The starting design was an antibody Fv that sat against a mostly helical patch of its target, a Vibrio phage-associated protein of the BcepMu gp16 family. All structures and effects on binding described here were computed by a predictive model, not measured.

Target: MKKVTSPLSAEQFNALKSGFVKQGTSFSRWCLDHGLNRANTKSAILGSWNGPKACELRTEAVIASGIYNELI

Starting design: VH: EVQLVQSGAEVKKPGSSVKVSCKASGYTFTSYYMNWVRQAPGQGLEWMGEIYPSVGQAFYAQKFQGRVTITADKSTSTAYMELSSLRSEDTAVYYCARRSGRLLSQSYLLYWGQGTTVTVSS VL: DIQMTQSPSSLSASVGDRVTITCRISENIGNRLAWYQQKPGKAPKLLIYAADKLEDGVPSRFSGSGSGTDFTLTISSLQPEDFATYYCQHYELFPRTFGQGTKLEIK

Here is the predicted structure of the unmutated complex.
Amino acid sequence: MKKVTSPLSAEQFNALKSGFVKQGTSFSRWCLDHGLNRANTKSAILGSWNGPKACELRTEAVIASGIYNELI
Amino acid sequence: EVQLVQSGAEVKKPGSSVKVSCKASGYTFTSYYMNWVRQAPGQGLEWMGEIYPSVGQAFYAQKFQGRVTITADKSTSTAYMELSSLRSEDTAVYYCARRSGRLLSQSYLLYWGQGTTVTVSS
Amino acid sequence: DIQMTQSPSSLSASVGDRVTITCRISENIGNRLAWYQQKPGKAPKLLIYAADKLEDGVPSRFSGSGSGTDFTLTISSLQPEDFATYYCQHYELFPRTFGQGTKLEIK
């Protein structure tokens, strides 16, 4: 598995959100269910926060949304 | 109570394939990665890969890339590991094991299946 | 891939002994290390996670320490049921890898 080290564009973030909706959930619900702060997780995904832990969190969100193979 | 129940022992010929099942109960199957770990007789533990069942995304150790396929059936809460082009060195006990938690920081293996013995002999 | 080396590969000890097993890792993994116990014919059992945290139901004679690249599992007073093989495992990077194991035998 390669980590998603580049921040997502707004279009890619929309694809991520759509990926969760296709699963019958949402980005917000996914964050809640995993004990994650939504705003902080969004910041990690979009790159406002981009340290090693942000890259890990971004990678987890990308995989969980189902867009990993499209992105990597 | 979390339970992982694996399919029974298999005897296979070289060059064939094996598909081991792992039926999960006692938790939300789609929310946790399922791992596969094998152990050859008298040898250590070897991580093969894992799958996130909600989306079917699998990851493999490079050693097994191209020969192993890990899948999940959400409707039966069952994970599968298929290993092709079997050789005698693939003789091992194959375990499924679930992550302790949902995040990478919790990705150590808390719940294990009972193991499935696969014997590859001519 | 991350290389993990356990020391010793095997050892003999008596009931009541203090036993120390080490795990050296080729890269800094922070505290993302687990220890497992395995008895013959059984699946591995989780003992320690996050390098030093004891899993529920595991006897307090087991303890873990270390961070980065050097980790230790200690059994403070060996009991008859502790004769088994012990494995370290990292969960920082992919692929996951295990140490080669340490077989602990009765003297």

Binder residues carry H: for the heavy chain or L: for the light chain, and residues without a prefix, such as the histidine H34, belong to the target. Numbering runs sequentially along each chain and follows no antibody scheme.

In CDR-H2, H:Y52 rested on A64, H:S54 hydrogen-bonded to Q23, and H:V55 lay against Q23 and G66. H:Q57 touched I63 and hydrogen-bonded to N69, while H:F59 covered M1, I63 and Y68. In CDR-H3, H:R102 lay along H34 and hydrogen-bonded to the backbone of D33, and H:L103 met H34 and L36. H:L104 sat against E56 and E60, with a hydrogen bond from its backbone to E60. From the light chain, L:F94 contacted M1 and L:R32 formed a salt bridge with E56. Like charges came close where L:R32 neared K53 and L:E92 neared E56. This design served as the current lead at the outset, and each mutant was made from, and compared with, the lead of the moment.

The first mutant combined H:Y52->K and L:L93->F, and by the model it was far less likely to bind. The aromatic ring on A64 gave way to a flexible, charged side chain, and a leucine that only grazed K3 grew larger. The mutant could not be placed reliably, so its contacts are unknown. A charge beside the small nonpolar A64 is a plausible cost, but the two mutations were not separated.

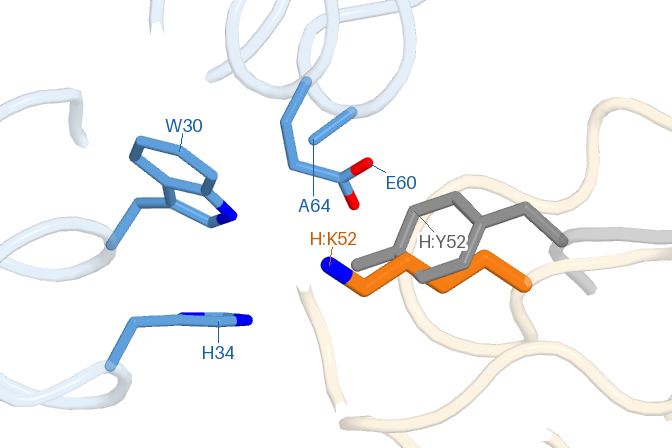
H:Y52->K beside W30, H34, E60 and A64, with the old side chain gray, the new one orange and target residues blue. Here and below, any dashes link polar atoms that lie close in one sampled model; the discussion ignores those that don't recur across predictions.

H:S54->N, H:F59->I and L:F94->I together made predicted binding far less likely. The serine had bonded to Q23, and both phenylalanines had leaned on M1, with H:F59 also reaching I63 and Y68. No dependable pose emerged. Isoleucine is hydrophobic but lacks a ring's broad face, so it may have covered this patch poorly.

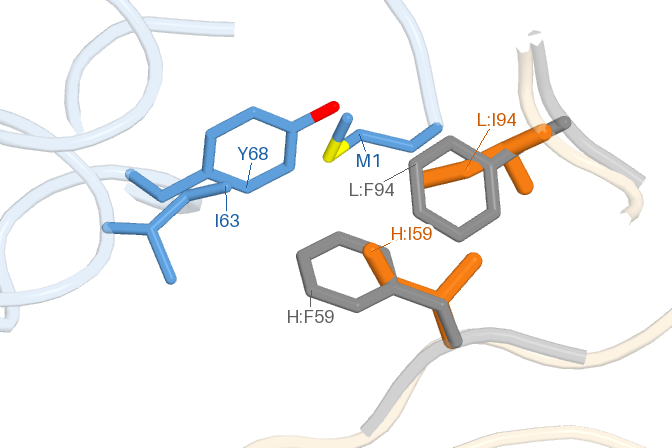
H:F59->I and L:F94->I near M1, I63 and Y68, with the mutant overlaid on the earlier pose.

With H:Y33->E, H:L104->E and L:R32->Y, the model found binding far less likely and left the pose unresolved. H:Y33 had only brushed I63, but H:L104 had sat against the acidic E56 and E60, and L:R32 had paired with E56. Adding two negative charges while removing a positive one probably set up repulsion.

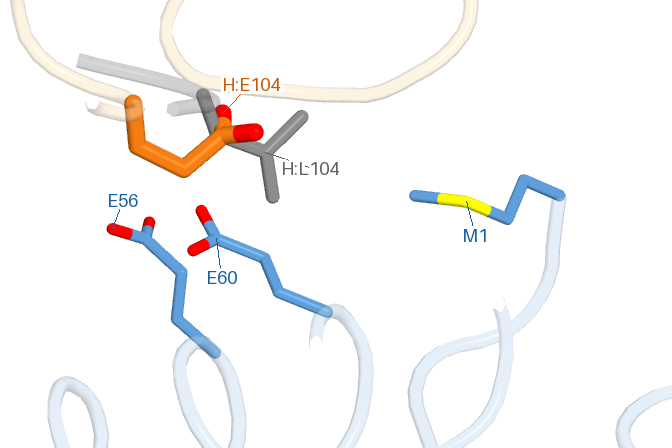
H:L104->E near M1, E56 and E60, superimposed on the earlier pose.

The single mutation H:L103->S left the design far less likely to bind, by the model. Leucine had supplied a nonpolar surface for H34 and L36. There was no trustworthy structure of the mutant, but a short, polar serine would be expected to leave those residues uncovered.

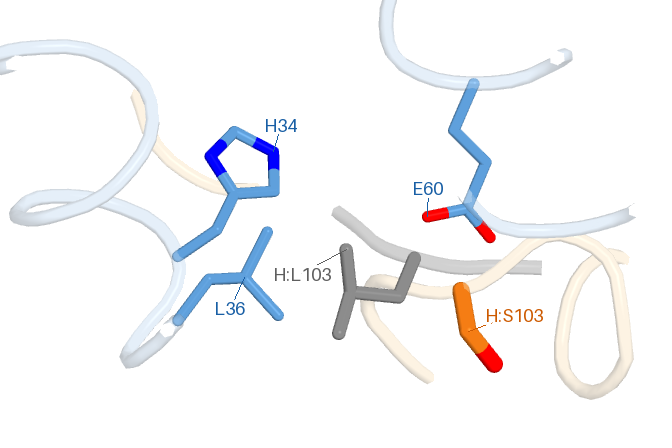
H:L103->S next to H34, L36 and E60.

A mutant carrying H:L103->G, H:L104->V and L:F94->W was predicted to be less likely to bind. It removed the side chain on H34 and L36, shortened the one on E56 and E60, and enlarged the ring on M1. Its placement was uncertain, so the contacts cannot say why the loss was milder than with serine alone at H:103.

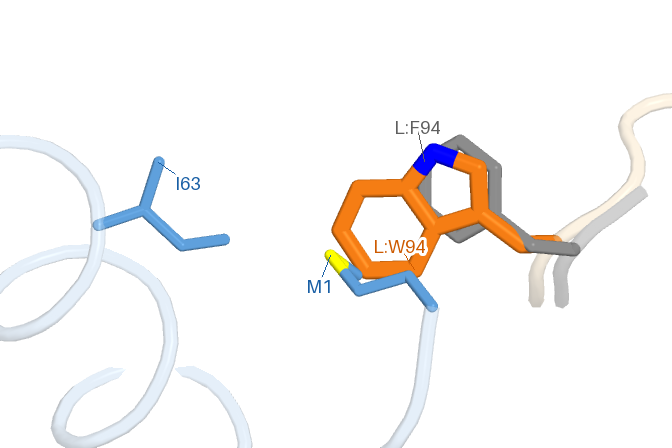
L:F94->W beside M1 and I63, with the mutant set onto the earlier pose.

H:Y52->S, made alone, lowered the modelled likelihood of binding. The contact with A64 disappeared, the serine scarcely reached H34, and the binder shifted. H:S31 now hydrogen-bonded to the backbone of D33, and H:S54 left Q23 to lie against and bond with D33. Meanwhile H:V55 lost G66 and H:Q57 lost I63. The new polar contacts apparently did not repay these losses, which suggests that the tyrosine helped hold CDR-H2 in place.

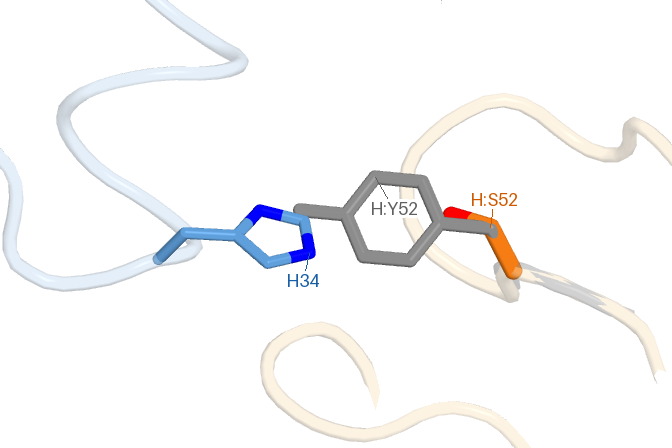
H:Y52->S near H34, with the old binder overlaid on the new pose.

Combining H:F59->P, H:L103->F and L:L93->M gave a design that the model considered far less likely to bind. Proline took away the ring on M1, I63 and Y68 and may have strained the backbone. Phenylalanine brought rigid bulk to the position facing H34 and L36, whereas L:L93 had made only a glancing contact with K3. With three mutations and no settled pose, the cause stayed open.

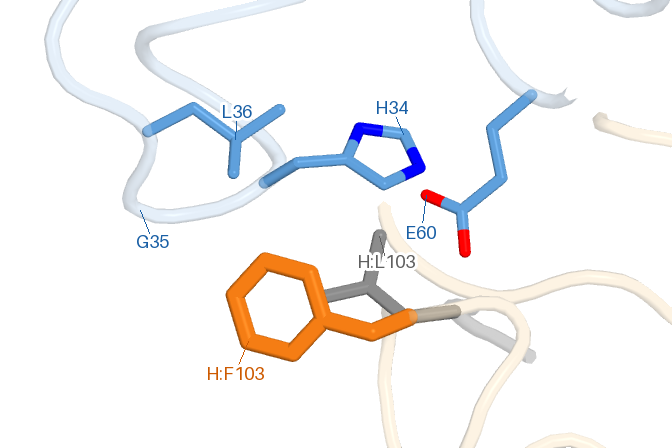
H:L103->F alongside H34, G35, L36 and E60.

For H:Y52->F, H:L104->I and L:R32->K, binding was computed to be far less likely. All three were conservative: the ring on A64 lost its hydroxyl, the side chain on E56 and E60 changed its branching, and the salt-bridge partner of E56 kept its charge. Even so, the model found no convincing placement. Preserving each residue's chemical class was not enough.

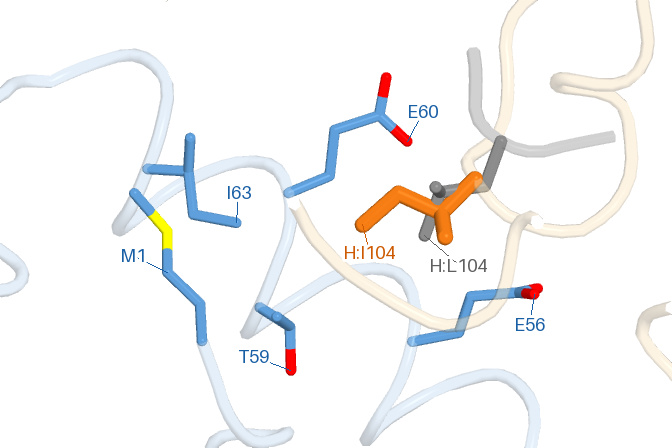
H:L104->I among M1, E56, T59, E60 and I63.

H:L103->V by itself was far less likely to bind, according to the model, and gave no firm pose. Valine is nonpolar like leucine, but it is shorter and branches next to the backbone. Taken with the serine result, this suggests that contact with H34 and L36 required reach as well as hydrophobicity.

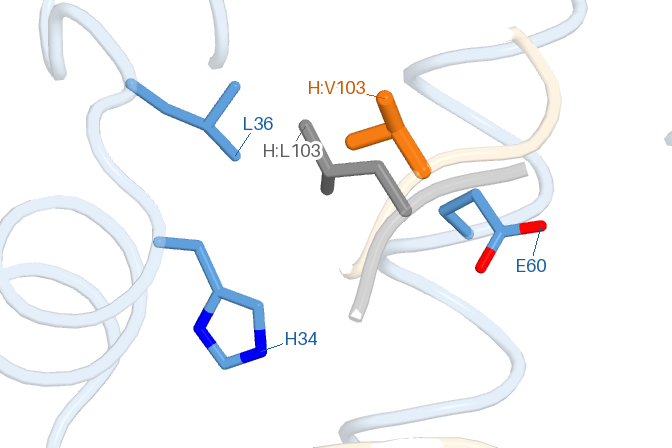
H:L103->V facing H34, L36 and E60.

After H:F59->A, the predicted likelihood of binding fell sharply. A methyl group replaced the ring that had spanned M1, I63 and Y68, and the binder could no longer be positioned with confidence. Because this mutation stood alone, it gave direct support for the importance of H:F59, probably as cover for that hydrophobic patch.

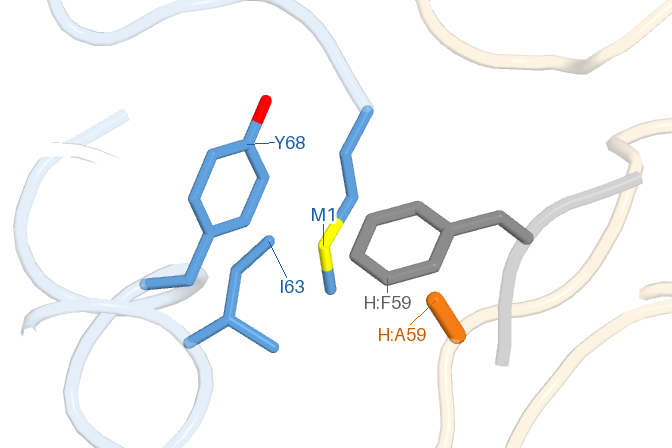
H:F59->A beside M1, I63 and Y68.

The pair H:Q57->Y and H:L104->N came out far less likely to bind in the model. Glutamine had touched I63 and bonded to N69, an arrangement that a bulky tyrosine might not reproduce. Asparagine put a polar amide where leucine had lain against E56 and E60. Either could have been responsible, and the new contacts could not be determined.

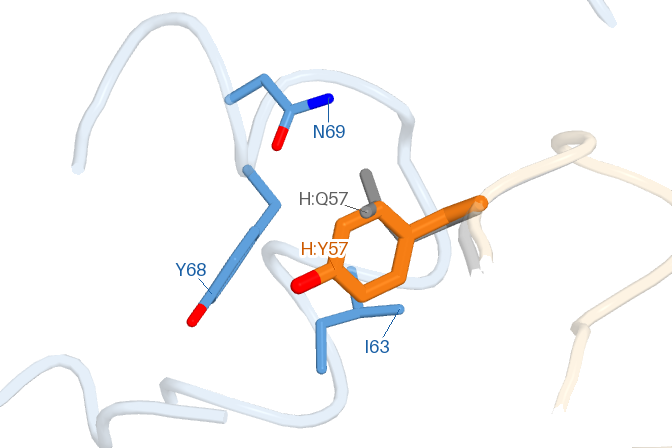
H:Q57->Y near I63, Y68 and N69, shown on the earlier pose.

With H:Y52->M as its only mutation, the design was far less likely to bind, by the model. Tyrosine had rested on A64, but the mutant's pose was too uncertain to show what methionine touched. Since methionine is sizeable and nonpolar but flexible, the result suggests that hydrophobicity alone could not stand in for tyrosine's flat, rigid ring.

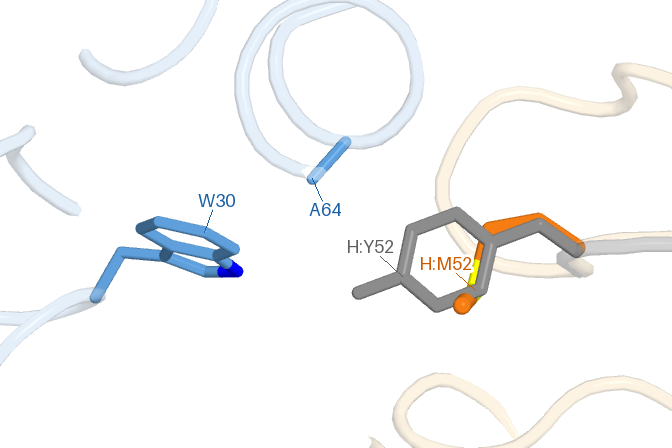
H:Y52->M beside W30 and A64, with the mutant superimposed on the earlier pose.

H:S54->G with H:L104->F made binding far less likely, by the model. Glycine removed the hydroxyl that bonded to Q23 and may have loosened the loop, while phenylalanine may have been too large for the space by E56 and E60. No reliable structure was available to distinguish these possibilities.

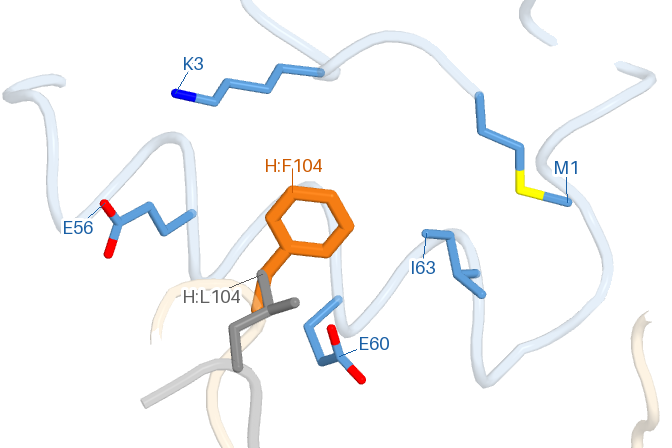
H:L104->F among M1, K3, E56, E60 and I63.

When H:L104->I was made alone, the model judged the design far more likely to bind, and it became the current lead. Isoleucine lay against E56 and E60 and kept the backbone hydrogen bond to E60, just as leucine had, so the contacts do not explain the gain. The result did suggest that the earlier loss with this mutation came from H:Y52->F, L:R32->K or the combination.

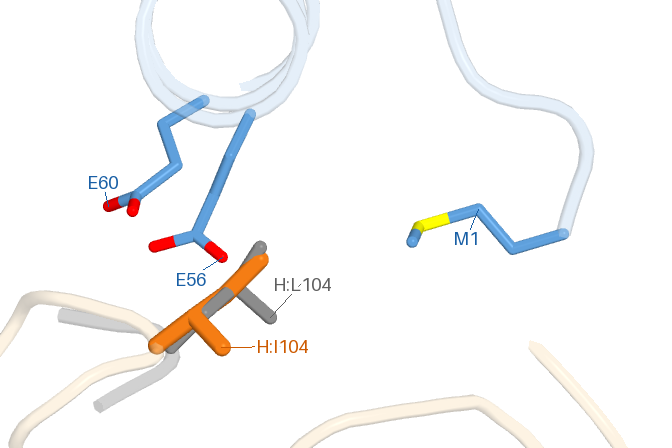
H:L104->I next to M1, E56 and E60.

On that background, H:Y52->R was predicted to be far less likely to bind. Arginine exchanged the ring's contact with A64 for hydrogen bonds to Q23 and the A64 backbone, and the binder moved. H:V55 traded G66 for T25, H:Q57 stopped resting on I63 and bonded to the backbones of I63 and A64, and H:S54 lost its bond to Q23. As with serine, new hydrogen bonds seemed a poor substitute for the tyrosine's fit.

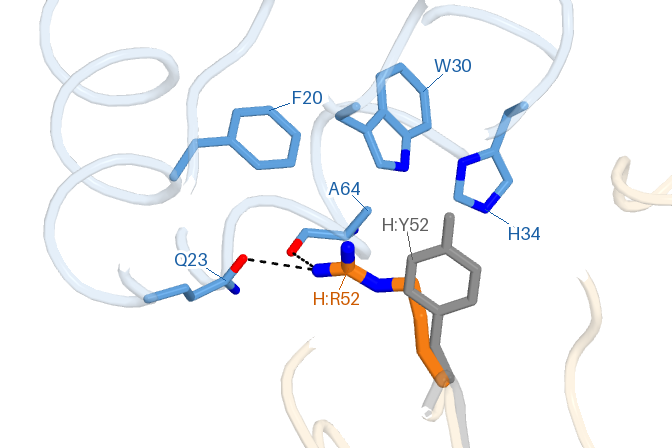
H:Y52->R near F20, Q23, W30, H34 and A64, with the old binder overlaid on the new pose.

Adding H:S54->A and H:L103->M raised the modelled likelihood of binding, and both joined H:I104 in the current lead. Alanine gave up the hydrogen bond and only skimmed Q23, so that bond was dispensable in this setting. Methionine contacted H34, L36 and E60, as leucine had in the preceding lead. Its long, flexible side chain may have fitted there more comfortably, but neither mutation was tested alone.

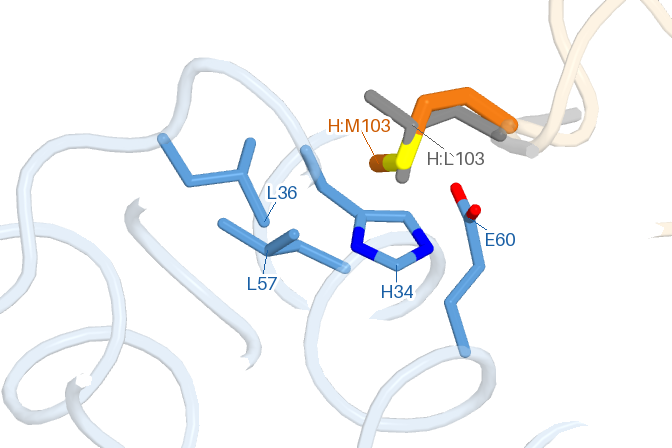
H:L103->M beside H34, L36, L57 and E60.

The mutant with H:Y33->F, H:R102->F and H:I104->L was far more likely to bind, by the model, and took over as the current lead. H:F33 settled against I63, which the tyrosine had hardly reached. H:F102 gave up arginine's bond to the D33 backbone but kept H34 and added W30, E60, I63 and A64, a largely nonpolar surface suited to an aromatic ring. The restored H:L104 made the same contacts as isoleucine, and H:Q57 lost its contact with I63. The broader hydrophobic coverage is a plausible reason for the gain, although no single mutation can be credited.

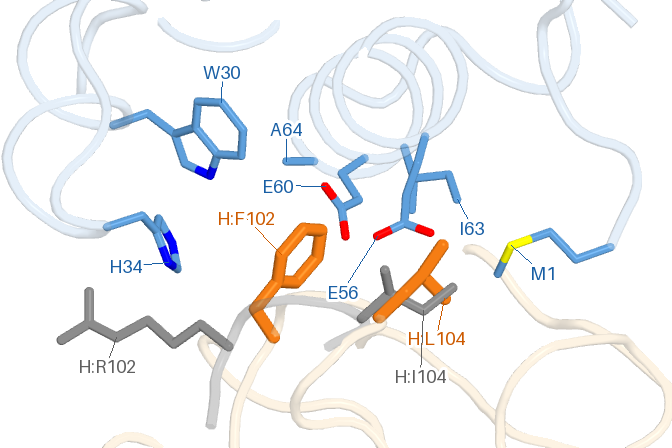
H:R102->F and H:I104->L among M1, W30, H34, E56, E60, I63 and A64.

That mutant was the best design overall, with a confidently modelled interface and a far higher predicted likelihood of binding than the start. It retained H:Y33->F, H:S54->A, H:R102->F and H:L103->M, while H:104 had returned to leucine.

Final design: VH: EVQLVQSGAEVKKPGSSVKVSCKASGYTFTSYFMNWVRQAPGQGLEWMGEIYPAVGQAFYAQKFQGRVTITADKSTSTAYMELSSLRSEDTAVYYCARRSGFMLSQSYLLYWGQGTTVTVSS VL: DIQMTQSPSSLSASVGDRVTITCRISENIGNRLAWYQQKPGKAPKLLIYAADKLEDGVPSRFSGSGSGTDFTLTISSLQPEDFATYYCQHYELFPRTFGQGTKLEIK

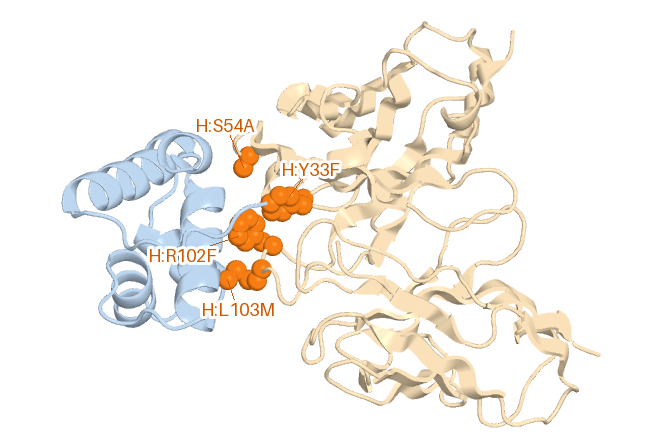
The final complex, with the target pale blue, the binder pale orange and side chains that differ from the start as orange spheres.

Against this target, the predictions favored large, well-fitted nonpolar side chains, mostly from CDR-H2 and CDR-H3. Single mutations supported tyrosine at H:52 over A64, phenylalanine at H:59 across M1, I63 and Y68, and a long hydrophobic residue at H:103 against H34 and L36, where leucine and methionine both served. Phenylalanines at H:102, by W30 and H34, and at H:33, on I63, were favored as part of a combination. H:104 suited leucine or isoleucine with its backbone bonded to E60, and isoleucine was preferred in the only direct comparison. Around this core, the best design kept H:V55 on Q23 and G66, H:Q57 on Y68 and bonded to N69, L:F94 on M1, and L:R32 paired with E56, though none of these was tested alone.

The predictions disfavored shortening H:59 or H:103 and replacing the H:52 ring with a small or flexible side chain, even one that made new hydrogen bonds. On the weaker evidence of combined mutations, they also argued against polar or aromatic residues at H:104 and against adding negative charge near E56 and E60.